The target is a PilZ domain-containing protein from Skermanella.

Target sequence: MPTETRQLVFTDDEVTAALAAHNRMSQSRLFVGRIVSCRVRPGDDPAVDLTLRHETTGGTYQLAFGADVVGPALIRYCLEINIPLPRRGRKGFLTVQGRIAMTVTLEPHADPVC

Starting nanobody, numbered sequentially along the chain: QVQLVESGGGLVQAGGSLTLSCVASGRTFSTYSMGWFRQAPGKEREFVAAIHRKYSATNYADSVKGRFTISRDDAKNTVYLQMNSLKPEETAVYYCAASSRRHVPTFEEDFDYWGQGTQVTVSS

All structures and outcomes that follow are model predictions, and none has been checked by experiment.

## Design 1: S56R and T58I

In the binder's CDR2 loop, Ser56 hydrogen-bonds to the target's Gly66 and Asp68, while Thr58 makes a backbone hydrogen bond with the target's Ala64. Together, S56R and T58I weaken predicted binding, so the starting nanobody remains the running best. The variant cannot be placed reliably on the target. Arginine may be too long for a site suited to serine, although the two swaps are not separated here.

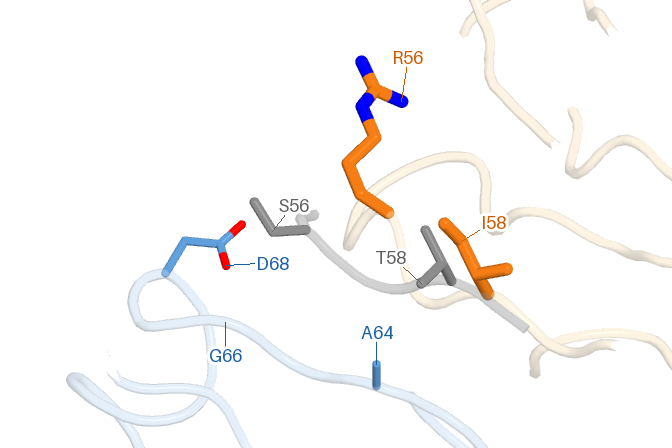
S56R and T58I beside the target's Ala64, Gly66 and Asp68, with old side chains in gray, new ones in orange and target residues in blue. In every panel, a dashed line is a polar contact in that particular model; some don't hold up in repeat predictions, and the text doesn't count them.

## Design 2: Y55L and T106D

The binder's Tyr55, in CDR2, rests against the target's Leu30, Asp68 and Val69, and its Thr106, in CDR3, against the target's Tyr61. One would expect the Y55L/T106D variant to bind more weakly than the running best. No dependable binding arrangement emerges. Pressing a charged aspartate against an aromatic ring could be costly, but leucine may also contribute.

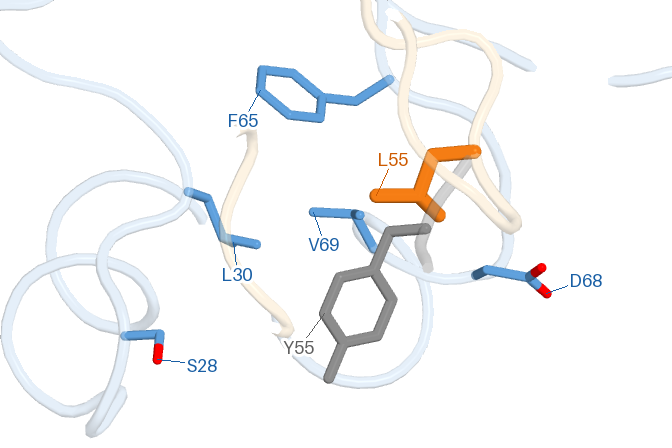
Y55L near the target's Leu30, Asp68 and Val69.

## Design 3: S56D and F107Y

S56D replaces the serine bonded to the target's Gly66 and Asp68, and F107Y adds a hydroxyl to the CDR3 ring touching the target's His54. Predicted binding deteriorates after these swaps, and the binder's placement becomes uncertain. Repulsion between the new aspartate and the target's Asp68 is a plausible cause, though the tyrosine is not cleared.

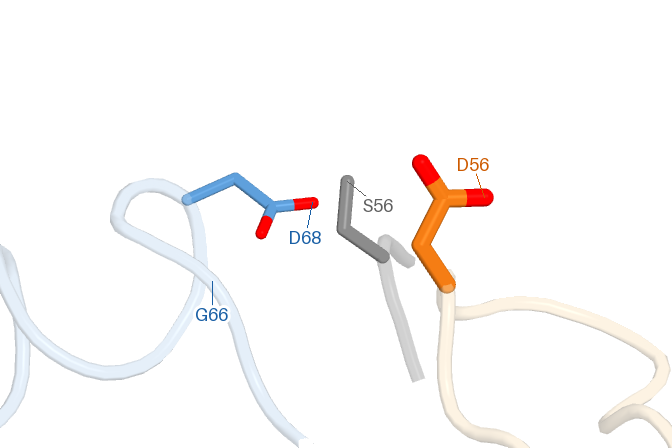
S56D with the target's Gly66 and Asp68.

## Design 4: H103V

Here H103V is examined, at a CDR3 histidine lying along the target's Leu30, Phe31 and Val32. Modelled binding is diminished by it, and the complex has no well-defined geometry. Because this swap stands alone, the loss belongs to position 103. A short, branched valine probably cannot cover this nonpolar loop as the flat histidine ring does.

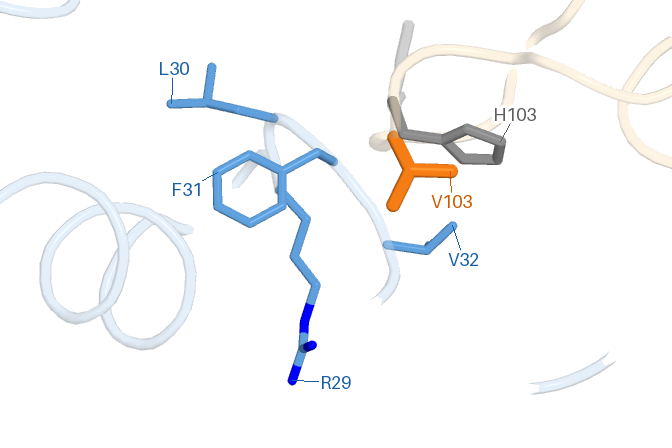
H103V beside target residues Arg29 to Val32.

## Design 5: F107N

F107N removes the binder's aromatic contact with the target's His54. Benchmarked against the running best, the variant ranks about equally for predicted binding, and it is not retained. Asparagine makes no lasting contact with the target, which suggests that the phenylalanine contributes little in this background.

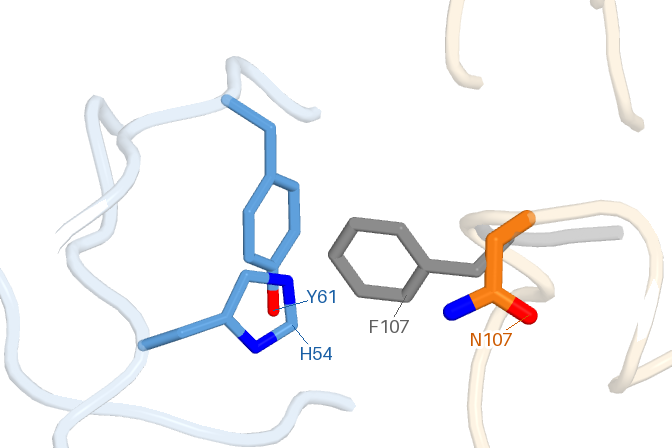
F107N with the target's His54 and Tyr61.

## Design 6: Y55V and T58I

The binder's Tyr55 touches the target's Leu30, Asp68 and Val69, and its Thr58 pairs with the backbone of the target's Ala64. Swapping in Y55V and T58I has essentially no effect on predicted binding, and neither is kept. Valine still reaches Leu30 and Val69, so an aromatic ring seems unnecessary. Isoleucine preserves the backbone bond, and its tolerance here points toward S56R as the problem in design 1.

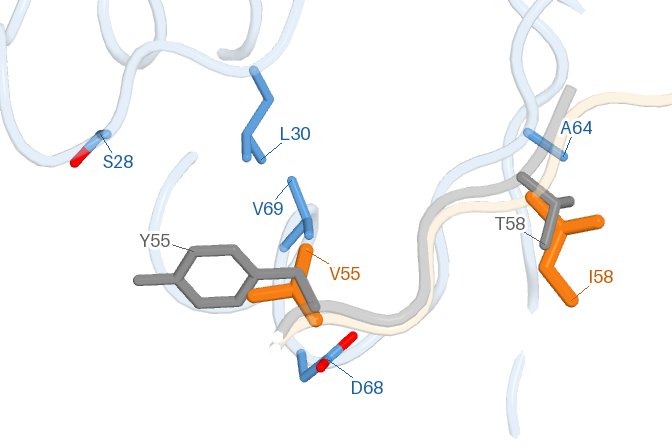
Y55V and T58I near the target's Leu30, Ala64, Asp68 and Val69.

## Design 7: N59S

N59S shortens a binder asparagine at the end of CDR2 that leans on the target's Leu63. One would expect this variant to bind far more tightly than the running best, which it replaces. Serine gives up the Leu63 contact and hydrogen-bonds to the backbone of the target's Gln62. The small hydroxyl side chain probably suits the edge of this target strand better than an amide pressed against leucine.

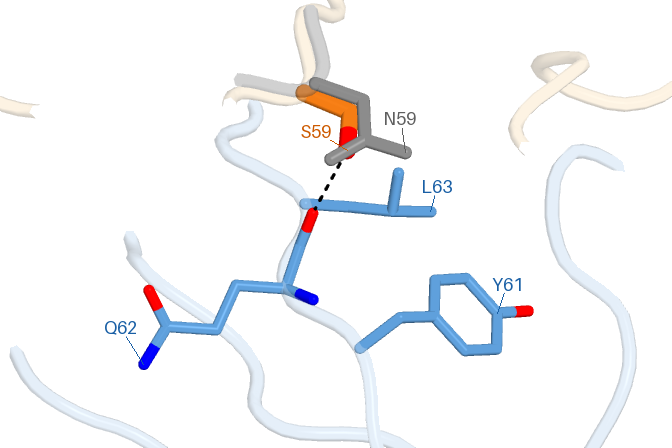
N59S beside the target's Tyr61, Gln62 and Leu63.

## Design 8: S100R and T106V

Within the binder's CDR3, Ser100 has no persistent target contact, while Thr106 meets the target's Tyr61. Predicted binding improves after S100R and T106V, and both join N59S in the running best. Valine keeps the Tyr61 contact, and exchanging a hydroxyl for a methyl plausibly suits the ring. Arginine makes no lasting contact, but an indirect contribution cannot be excluded.

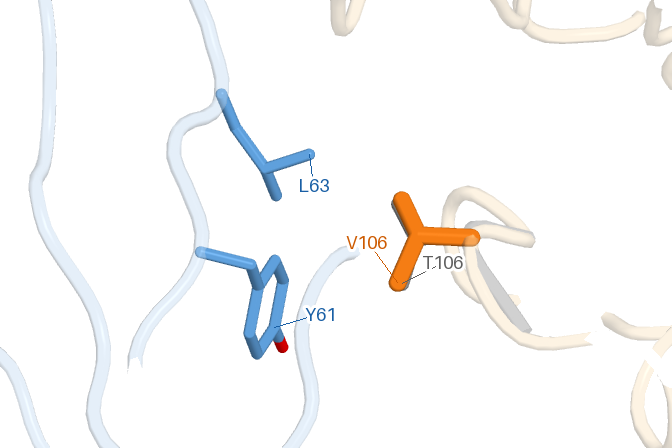
T106V with the target's Tyr61 and Leu63.

## Design 9: Y55D

This design examines Y55D, at the binder tyrosine adjoining the target's Leu30, Asp68 and Val69. Computed binding is greatly diminished, and no trustworthy complex is obtained. Aspartate would bring negative charge close to Asp68 while offering little to the two nonpolar side chains, which likely explains why it fares poorly where valine was tolerated.

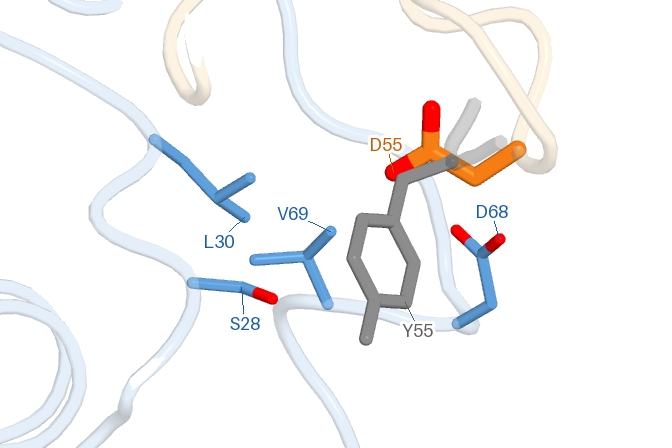
Y55D superposed on the earlier design's pose, near the target's Leu30, Asp68 and Val69.

## Design 10: Y55F and T58P

Y55F removes the hydroxyl from the binder ring facing the target's Leu30, Asp68 and Val69, and T58P alters the residue paired with the target's Ala64. Against the running best, the variant ranks far lower for predicted binding. Its position on the target is unresolved. Proline is the likelier culprit, since it lacks an amide hydrogen and restricts the backbone, both of which hinder strand pairing.

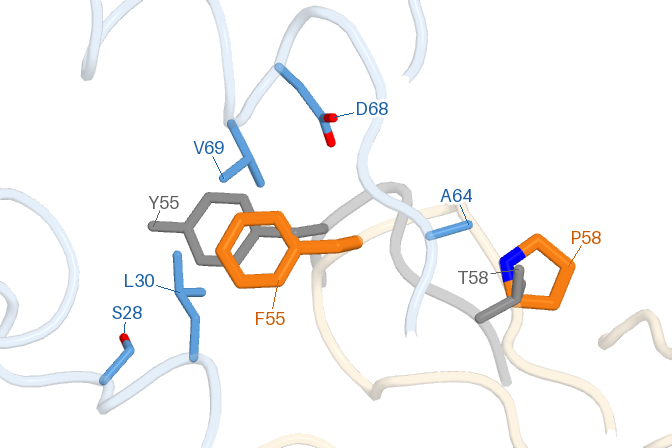
Y55F and T58P near the target's Leu30, Ala64, Asp68 and Val69.

## Design 11: H103V and V106L

In the running best, His103 covers the target's Leu30, Phe31 and Val32 and makes a backbone hydrogen bond with its Arg29, while Val106 touches the target's Tyr61. H103V with V106L sharply weakens predicted binding. The new valine touches Arg29, Leu30 and Phe31 but loses Val32 and the hydrogen bond. Leucine still meets Tyr61, whereas the binder's Phe107 no longer does. Given design 4, removing the histidine probably accounts for at least part of the loss.

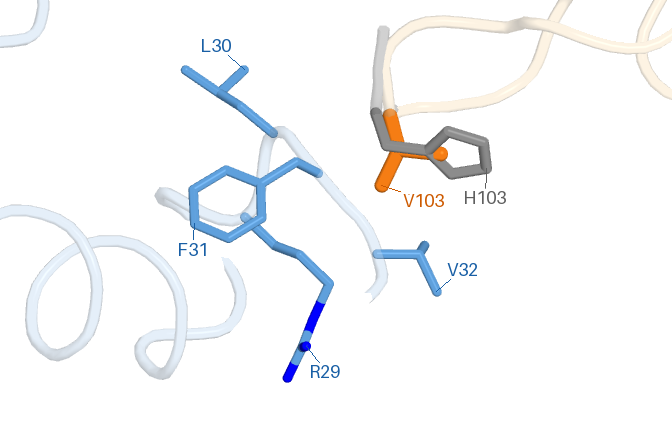
H103V against the target's Arg29, Leu30, Phe31 and Val32.

## Design 12: Y55K and F107L

The binder's Tyr55 contacts the target's Leu30, Asp68 and Val69, and its Phe107 the target's His54 and Tyr61. The Y55K/F107L variant is expected to bind more tightly than the running best, and both swaps are carried forward. Lysine lies against Leu30 and Val69, presumably through its hydrocarbon stem. Its charge may complement nearby Asp68, although no salt bridge appears. Leucine retains His54 and exchanges Tyr61 for the target's Thr57. Either swap could supply the gain.

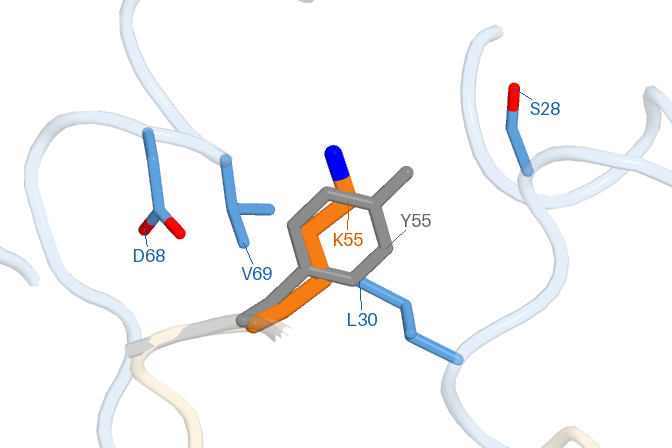
Y55K near the target's Leu30, Asp68 and Val69.

## Design 13: A57P and V106M

The binder's Ala57 sits against the target's Phe65, and its Val106 against the target's Tyr61. After A57P and V106M, modelled binding deteriorates markedly. Proline touches Leu30 and Leu63 as well as Phe65, and methionine keeps Tyr61. However, the binder's Lys55 loses Leu30 and Val69, and Ser56 trades its backbone pairing with the target's Gly66 for a different hydrogen bond to that residue. Proline may distort CDR2, gaining contacts at its neighbors' expense, though methionine could share the blame.

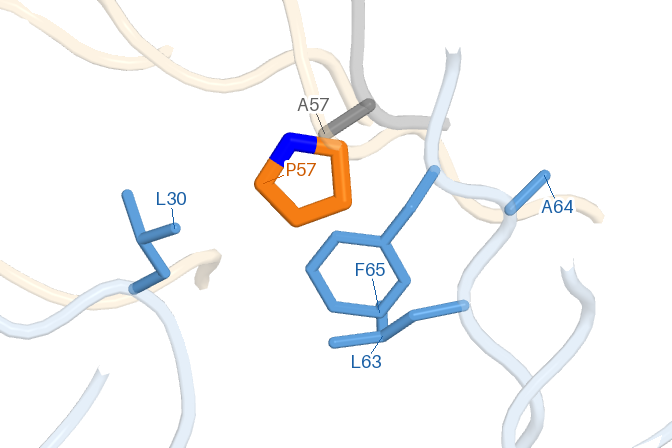
A57P among the target's Leu30, Leu63, Ala64 and Phe65.

## Design 14: V104F

Here V104F is examined, at a CDR3 valine that pairs with the backbone of the target's Leu30 and touches its Leu63. Predicted binding is strongly diminished, with no reliable placement of the binder. The ring is probably too large for this space, and crowding could also pull the backbone hydrogen bond apart.

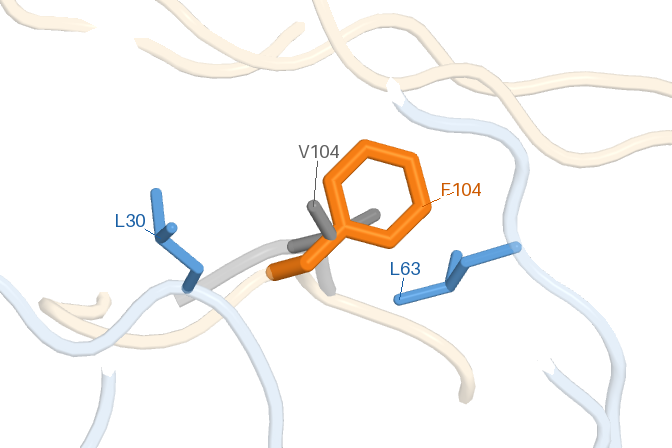
V104F with the target's Leu30 and Leu63.

## Design 15: S56K and T58R

S56K and T58R put positive charges at the CDR2 positions bonded to the target's Gly66, Asp68 and Ala64. Benchmarked against the running best, the variant ranks far lower for predicted binding. The backbone bonds survive, but lysine merely rests against Asp68, without serine's side-chain hydrogen bond. Opposite charge apparently does not replace a well-placed hydroxyl, although the arginine may carry its own cost.

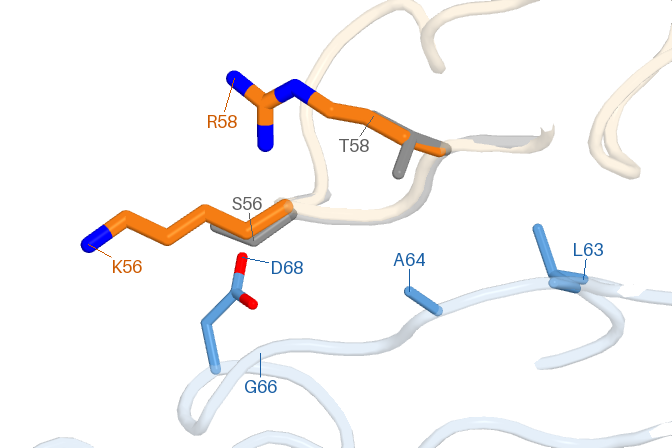
S56K and T58R near the target's Leu63, Ala64, Gly66 and Asp68.

## Design 16: S56H and R102K

The binder's Ser56 bonds to the target's Gly66 and Asp68, while Arg102 in CDR3 only grazes the target's Ser26, Gln27, Arg29 and Leu30. S56H with R102K weakens computed binding. Histidine preserves the hydrogen bonds and also leans on Asp68, and lysine remains peripheral, no longer brushing Gln27. These contacts do not readily explain the decline.

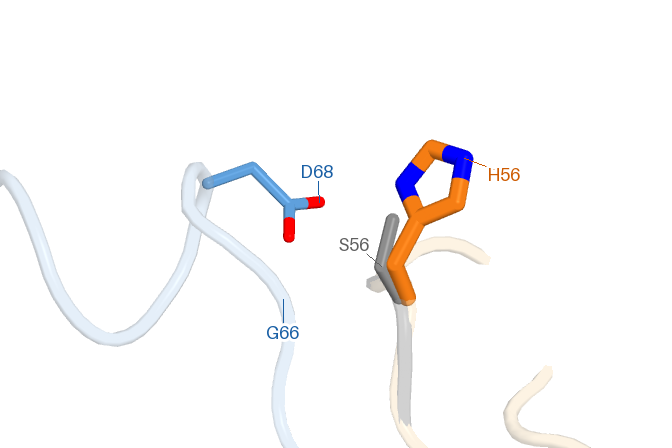
S56H with the target's Gly66 and Asp68.

## Design 17: A57F and L107N

The binder's Ala57 touches the target's Phe65, and its Leu107 the target's His54 and Thr57. One would expect the A57F/L107N variant to bind much more weakly than the running best. No convincing complex results. Asparagine at 107 was tolerated in design 5, albeit in another background, so crowding by phenylalanine at 57 is the likelier cause.

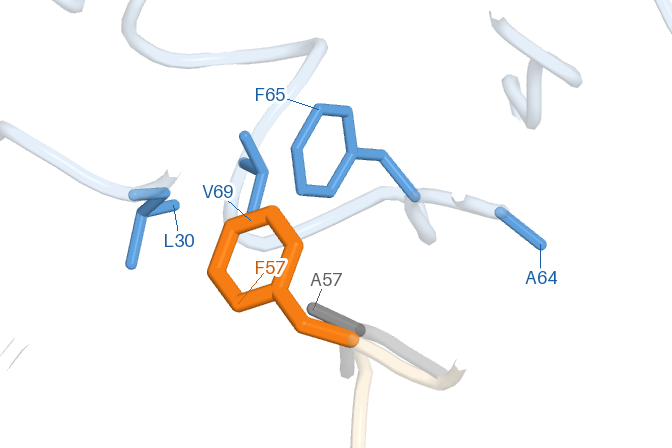
A57F superposed on the earlier design's pose, near the target's Leu30, Ala64, Phe65 and Val69.

## Design 18: K54R

The binder's Lys54, in CDR2, makes only glancing contact with the target's Asp68. Predicted binding after K54R remains comparable, and the running best is unchanged. Arginine is just as marginal, as might be expected for a charge-preserving swap at the rim of the interface.

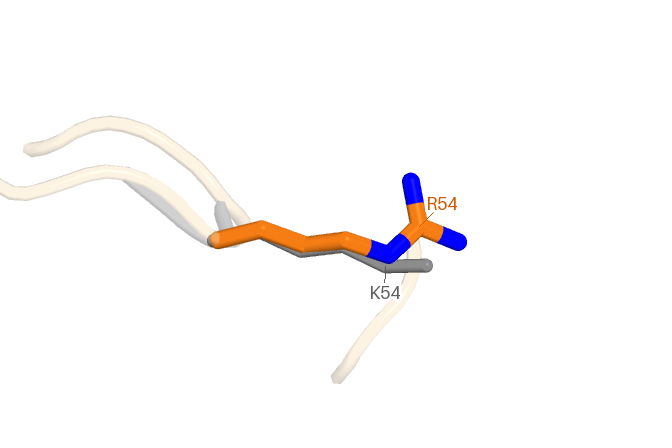
K54R, with no target residue close enough to be drawn.

## Design 19: R102H and V104D

This design examines R102H, at the binder arginine skimming the target's Ser26, Gln27, Arg29 and Leu30, together with V104D, at the valine engaging the target's Leu30 and Leu63. Modelled binding is severely diminished, and the binder has no settled position. Burying aspartate between leucines is the more probable cause, though its effect is not isolated.

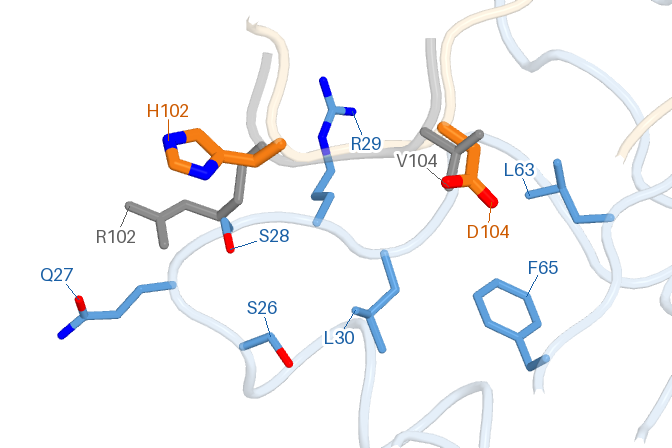
R102H and V104D near the target's Gln27, Arg29, Leu30 and Leu63.

## What the target favors

The best overall is design 12, which carries Y55K, N59S, S100R, T106V and F107L. It has a confidently modelled interface and is predicted to bind far better than the starting nanobody.

Final sequence: QVQLVESGGGLVQAGGSLTLSCVASGRTFSTYSMGWFRQAPGKEREFVAAIHRKKSATSYADSVKGRFTISRDDAKNTVYLQMNSLKPEETAVYYCAASRRRHVPVLEEDFDYWGQGTQVTVSS

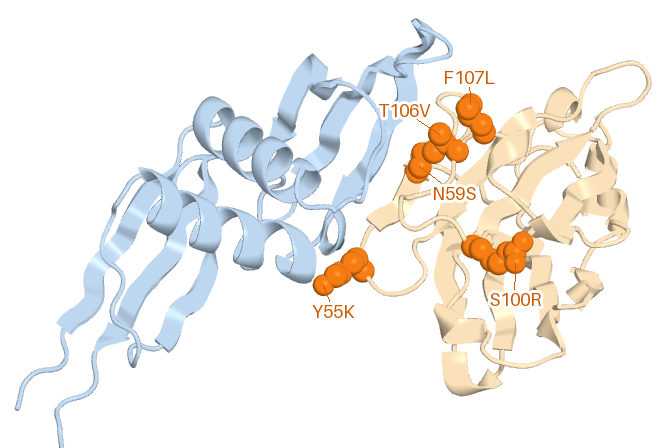
The final complex, with the target in pale blue, the binder in pale orange and side chains differing from the start as orange spheres.

The predictions favor a CDR2 that lies closely along the target from Gln62 to Asp68. This means serine at binder position 56 for Asp68, a small alanine at 57 against Phe65, and a backbone at 58 free to pair with Ala64. Serine at 59, bonded to the Gln62 backbone, is the only gain traceable to a single swap. Position 55 accepts varied side chains with enough hydrocarbon to meet Leu30 and Val69. The binder's His52 and framework Lys65, never varied, add contacts with Leu30 and Gln62 respectively.

In CDR3, the predictions favor histidine at 103 over the target's Leu30 to Val32, and compact nonpolar valines at 104 and 106, against Leu63 and Tyr61. Position 107 appears more permissive. They disfavor aspartate at 55, valine at 103 and phenylalanine at 104. On the less certain evidence of paired swaps, they also argue against replacing Ser56, placing proline at 57 or 58, enlarging 57 or 106, and putting negative charge at 104 or 106.